User: The target is a DUF1652 domain-containing protein from Pseudomonas, and the binder is a nanobody.

Target sequence: MDTLSKLELETVLSSRLPHCTINCLINGDGSLSVEVTGPAADQFTIANIERSHYRGEEGVNRLAREILQEMVLARQASHTL

Starting nanobody: EVQLVESGGGVVQPGRSLRLSCAASGFTISDYAMHWVRQAPGKGLEWIGNIYYDGGTSYNPSLKSLVTISRDDSTNTLYLQMNSLRAEDTAIYYCARSLYDFIILYNGRPVFPSWGKGTLVTVSS

Where do they meet?

Model: The site combines a target strand around Gln43 to Ala47, the loop after it, and a helix face including Glu66, Glu70 and Ala74. The nanobody's CDR3 loop pairs with the strand through backbone hydrogen bonds and rests side chains against the helix, while CDR2 reaches target Asn48. Numbering is sequential along each chain, rather than by an antibody scheme. However plausible they look, all structures and binding effects here are computed, not measured.

User: Characterise the outcome of Tyr100His, Ile103Arg and Tyr106Arg together.

Model: Predicted binding is impaired, so the start remains the parent sequence. In its CDR3, Tyr100 lies against the target helix, Ile103 pairs with target Ala47, and Tyr106 contacts target Asp42, Phe44 and Ser78. The mutant cannot be placed reliably, and no single substitution can be blamed.

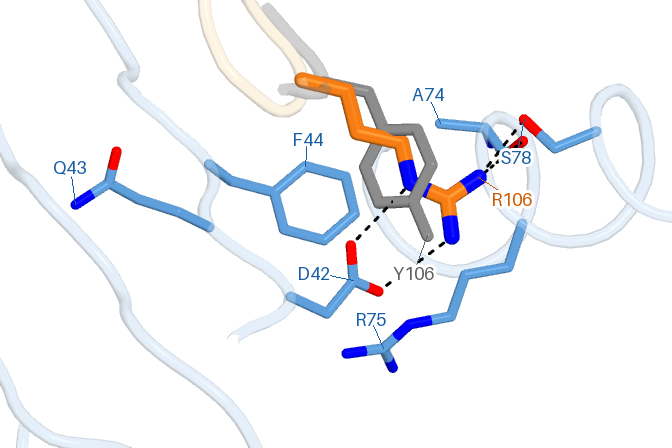
Tyr106Arg near target Asp42, Phe44 and Ser78, with the old side chain gray, the new one orange and target residues blue. The close-ups each come from a single predicted structure, whose polar contacts are dashed; some don't hold up in repeat predictions, and the text doesn't count them.

User: Does combining Leu99Tyr, Asp101Gly and Leu105Tyr cost any binding?

Model: No, it gains predicted binding, and this mutant becomes the parent sequence. Tyr99 settles against target Leu73, which leucine only grazes. Gly101 gives up a hydrogen bond to target His53, and Tyr105 keeps the pairing with target Thr45. Binder Phe102 and Ile103 gain contacts with target Tyr54 and Asn48, respectively. Glycine may let CDR3 adjust, but the credit belongs to the set.

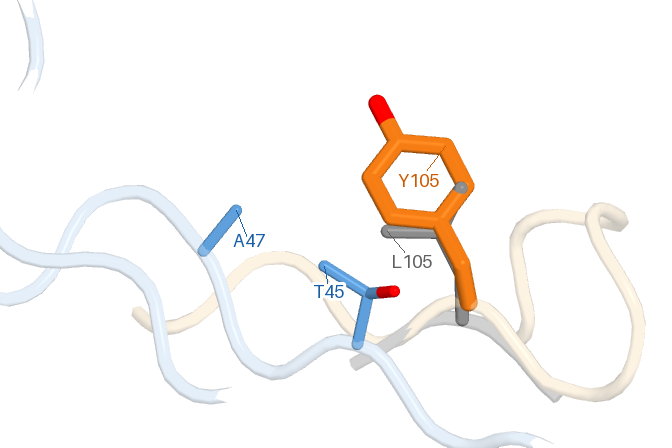
Leu105Tyr beside target Thr45 and Ala47.

User: Is Tyr105Asp predicted to improve on the parent sequence?

Model: No, it is a large predicted step backward. Tyr105 both pairs with and lies against target Thr45, whereas the mutant has no dependable docked arrangement. Aspartate is short, charged and poorly suited to strands, which may undermine the pairing.

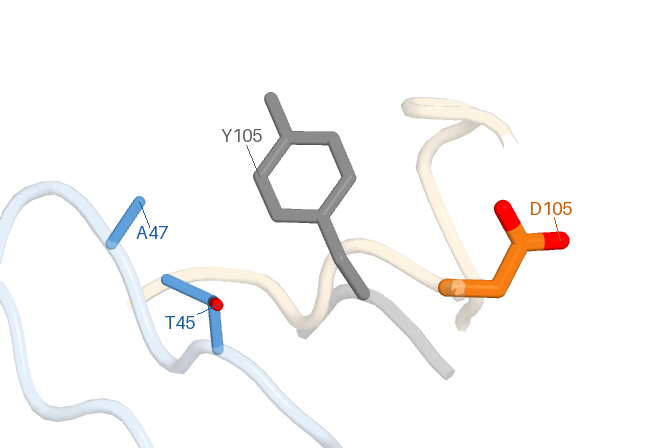
Tyr105Asp beside target Thr45 and Ala47.

User: What is the expected outcome of Ser58Gly?

Model: Probably unchanged binding, so the parent sequence stays. This CDR2 serine hydrogen-bonds to target Asn48, and glycine makes no lasting contact. The bond seems dispensable, perhaps because water serves about as well.

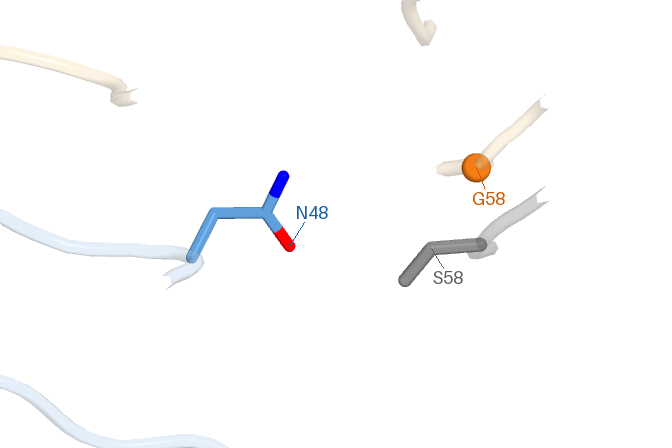
Ser58Gly near target Asn48.

User: What would you expect from Phe102Glu?

Model: Expect much weaker binding. Phe102 sits between the target's strand and helix, among residues including Ile46, Ile49, Leu63 and Ile67. With glutamate, no reliable binding mode emerges. Burying a carboxylate in this largely hydrophobic pocket is probably costly, especially beside target Glu66 and Glu70.

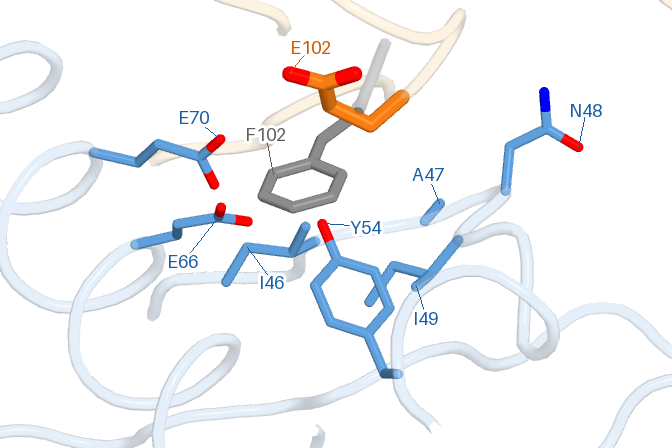
Phe102Glu among target Ile46, Ile49, Tyr54, Glu66 and Glu70.

User: Characterise the outcome of Ser58Phe, Tyr106Arg and Asn107Arg together.

Model: Predicted binding is about unchanged, and none is kept. Phe58 loses the hydrogen bond to target Asn48. Both arginines form salt bridges with target Asp42, while Arg106 still meets target Phe44 and Arg107 keeps the backbone bond to target Gln43. The new charge pairs may only repay the lost hydrogen bonds and the cost of shedding water.

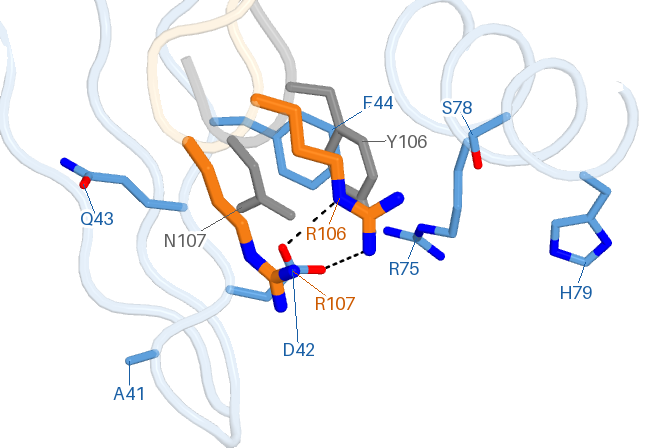
Tyr106Arg and Asn107Arg around target Asp42, Gln43 and Phe44.

User: Does combining Ser58Asn, Tyr99Leu and Tyr105Ile cost anything?

Model: No, predicted binding holds, and the parent sequence stays. Asn58 preserves the bond to target Asn48, and Leu99 adds contact and a backbone hydrogen bond with target Glu70. Ile105 still pairs with target Thr45 but no longer rests against it. Gains and losses may cancel.

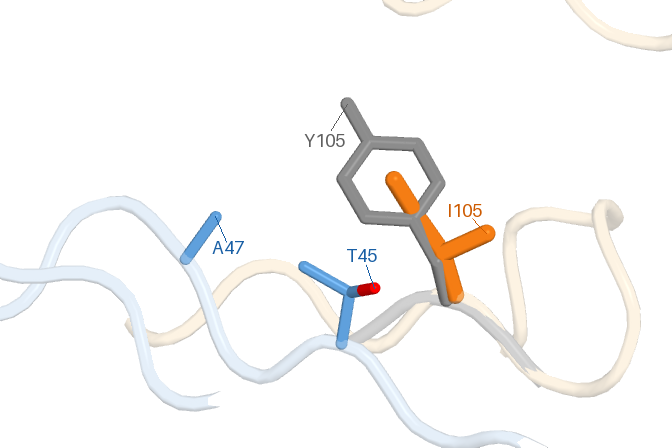
Tyr105Ile beside target Thr45 and Ala47.

User: Is Tyr100Ile predicted to be an improvement?

Model: No, modelled binding falls sharply. Tyr100 spreads across target Glu66, Gln69 and Glu70 and hydrogen-bonds to that glutamine, while the mutant's placement is uncertain. Isoleucine has neither a flat ring nor a hydroxyl, and this stretch of helix may need either or both.

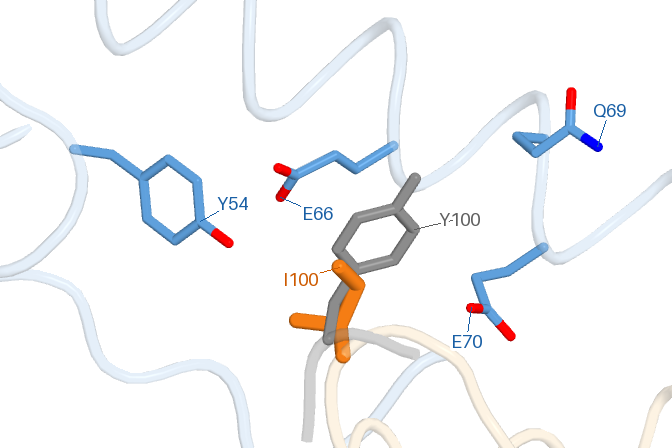
Tyr100Ile near target Glu66, Gln69 and Glu70.

User: What is the expected outcome of Ile103Thr?

Model: Probably unchanged binding, so isoleucine stays. Threonine loses the packing against target Ala47 and Asn48 but retains the backbone bond to Ala47, and small contacts shift elsewhere. Both residues are beta-branched and suit strands, so backbone geometry may matter more here than hydrophobicity.

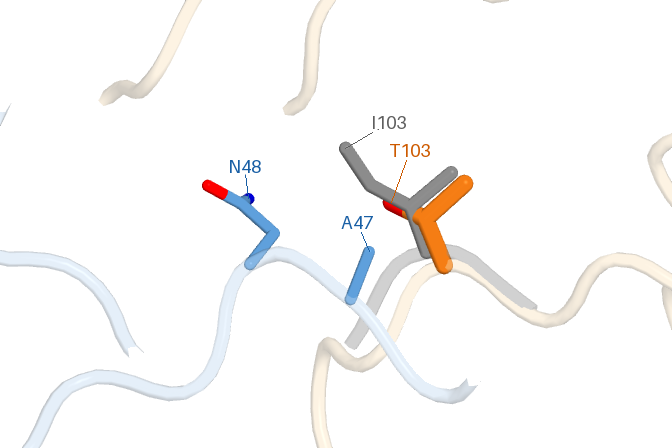
Ile103Thr beside target Ala47 and Asn48.

User: What would you expect from Tyr99Leu alone?

Model: Expect stronger binding, probably; this mutant becomes the parent sequence. Restoring the starting leucine keeps contact with target Leu73 and adds target Gln69, while binder residues 99 and 100 both gain backbone hydrogen bonds to target Glu70. The smaller side chain may let CDR3 sit closer to the helix. This suggests that the earlier gain comes from Asp101Gly, Leu105Tyr or both.

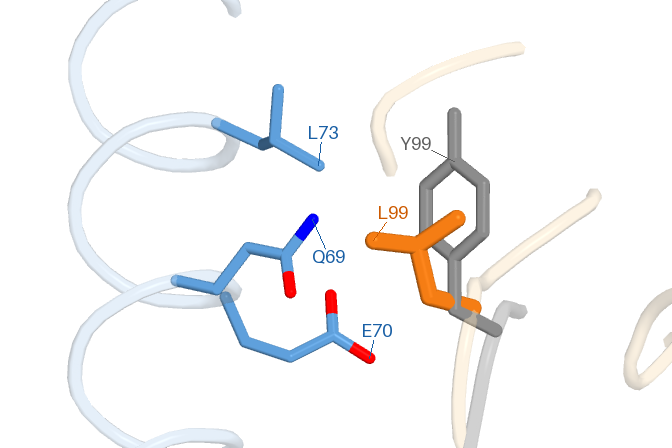
Tyr99Leu near target Gln69, Glu70 and Leu73.

User: Characterise the outcome of Ile103Pro.

Model: Predicted binding is impaired. Proline keeps the contacts with target Ala47 and Asn48, including a backbone bond, but binder Tyr52 loses its bond to target Asn48 and binder Asn107 its contact with target Asp42. Proline's rigid ring and missing amide hydrogen may strain the paired segment.

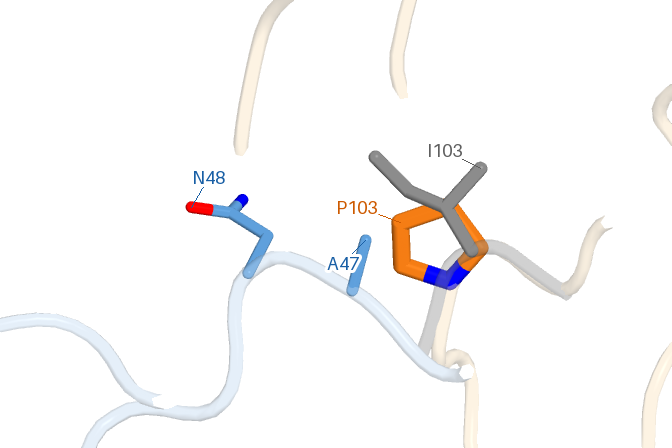
Ile103Pro beside target Ala47 and Asn48.

User: Does Tyr52Arg cost any binding?

Model: No, it gains predicted binding and joins the parent sequence. In CDR2, Tyr52 hydrogen-bonds to target Asn48, which arginine only brushes, so direct contacts do not explain the gain. Longer-range attraction to the acidic target, including nearby Glu50, is one possibility.

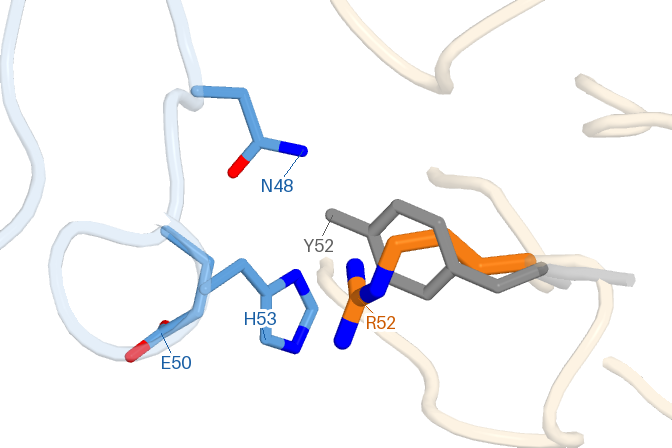
Tyr52Arg near target Asn48, Glu50 and His53.

User: Is Pro110Leu predicted to improve on the parent sequence?

Model: Yes, it is a predicted improvement and is carried forward. Neither residue at this CDR3 position makes lasting contact with the target, and binder Ile104 loses contact with target Ile46. The contacts offer no explanation, though removing proline might relax the loop.

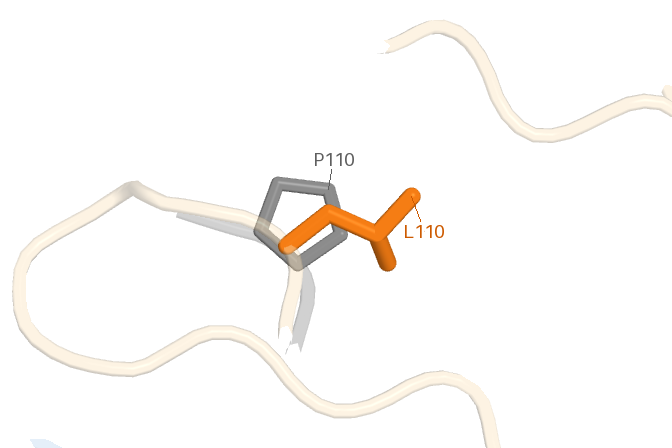
Pro110Leu, with no target residue close enough to be drawn.

User: What is the expected outcome of Tyr105Asn?

Model: Binding is expected to be greatly diminished. Asparagine loses both the backbone bond and the packing with target Thr45, and merely skims target Gln43 and Phe44. Since neutral asparagine fares badly like aspartate, charge alone is an unlikely cause. Short polar side chains probably support this strand poorly.

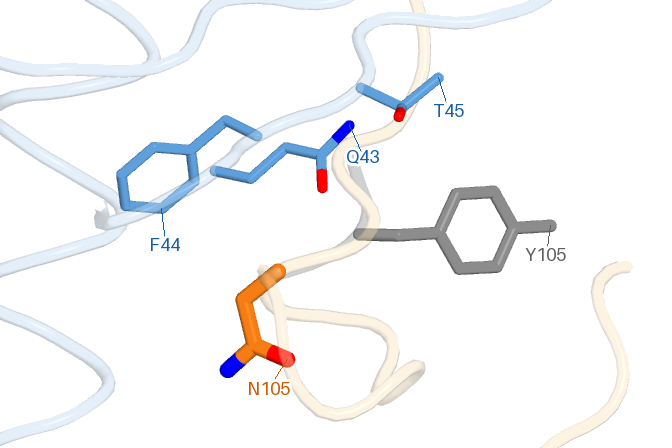
Tyr105Asn near target Gln43, Phe44 and Thr45.

User: What would you expect from Ser98Arg?

Model: Expect weaker binding, likely. Ser98 hardly reaches target Glu70, whereas arginine lies against it and forms a salt bridge. However, binder Leu99 loses contact with target Leu73, and binder Ile104 with target Phe44, though it regains target Ile46. Accommodating arginine may disturb more than the salt bridge repays.

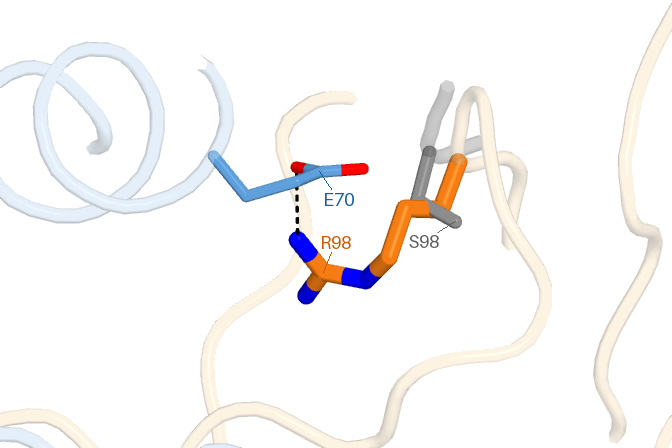
Ser98Arg beside target Glu70.

User: Characterise the outcome of Tyr106Phe.

Model: Predicted binding is about unchanged, so tyrosine stays. Its hydrogen bond to target Asp42 disappears, but the ring still meets target Asp42 and Phe44 and now reaches Ser78. Binder Asn107 picks up a bond to that aspartate, which may help make the hydroxyl dispensable.

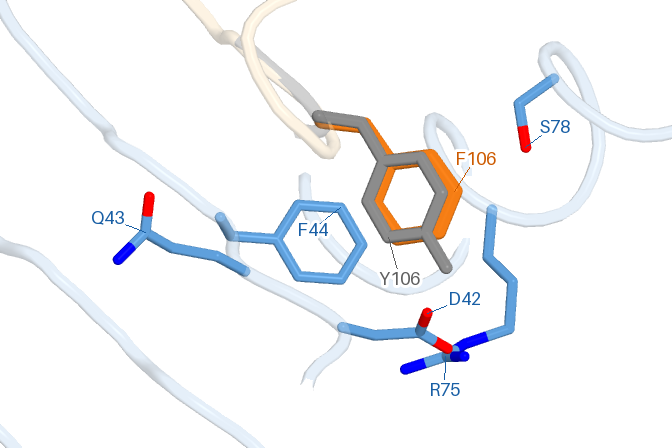
Tyr106Phe among target Asp42, Phe44 and Ser78.

User: Does Asn107Gly cost anything?

Model: No, predicted binding holds, and the parent sequence stays. Glycine loses asparagine's contact with target Asp42 and its side-chain bond to target Gln43, but the backbone pairing with Gln43 survives. This position seems to contribute mainly through its backbone.

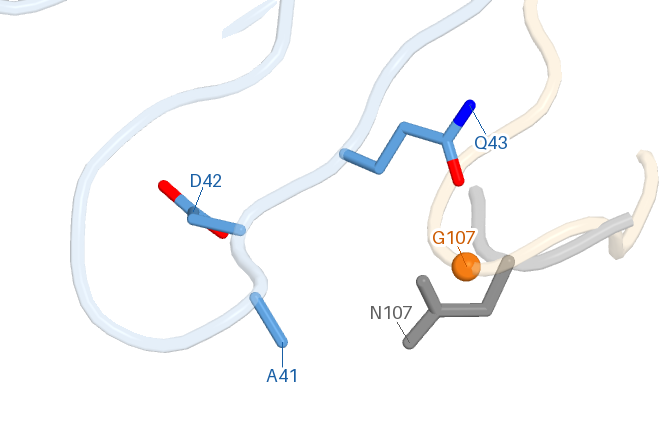
Asn107Gly near target Ala41, Asp42 and Gln43.

User: Are Ser98Ala, Ile103Leu and Tyr105Glu together predicted to be an improvement?

Model: No, they are a predicted step backward. Ala98, like serine, only grazes target Glu70, and Leu103 reproduces isoleucine's contacts. Glu105 keeps the backbone bond to target Thr45 but loses the packing. That makes it the likeliest cause, although this mutant does not isolate it.

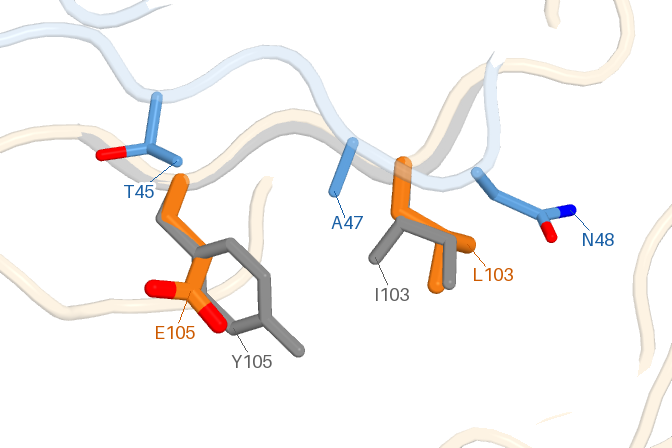
Ile103Leu and Tyr105Glu along target Thr45, Ala47 and Asn48.

User: Which design is best overall?

Model: It is the parent sequence carrying Tyr52Arg, Asp101Gly, Leu105Tyr and Pro110Leu, which is predicted to bind far better than the start.

Final nanobody: EVQLVESGGGVVQPGRSLRLSCAASGFTISDYAMHWVRQAPGKGLEWIGNIRYDGGTSYNPSLKSLVTISRDDSTNTLYLQMNSLRAEDTAIYYCARSLYGFIIYYNGRLVFPSWGKGTLVTVSS

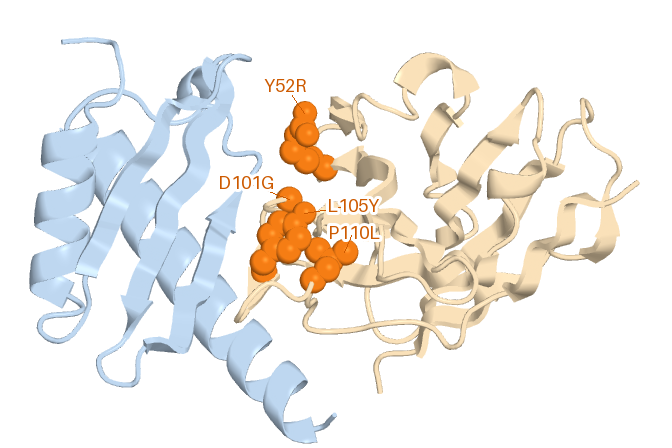
The whole final complex, with the target pale blue, the binder pale orange and side chains that differ from the start as orange spheres.

User: What does this target want from a binder?

Model: The predictions favor a CDR3 that pairs with the target strand while covering the neighbouring helix. Binder Phe102 fills the hydrophobic pocket between them, Tyr100 lays a hydrogen-bonding ring on the helix, and leucine suits position 99 better than tyrosine. Binder Ile104 also bridges strand and helix, though no mutant tests it.

Along the strand, binder positions 103, 105 and 107 supply backbone bonds to target Ala47, Thr45 and Gln43. Position 105 appears to need a large, strand-friendly side chain such as tyrosine, whereas 103 tolerates threonine, 106 phenylalanine and 107 glycine. Arginine at binder position 52 and leucine at 110 are favored for unclear reasons, and Gly101 is supported only in combination.

The predictions argue against these binder changes: glutamate at 102, isoleucine at 100, aspartate or asparagine at 105, proline at 103 and arginine at 98. They favor preserving packing and backbone pairing over adding salt bridges.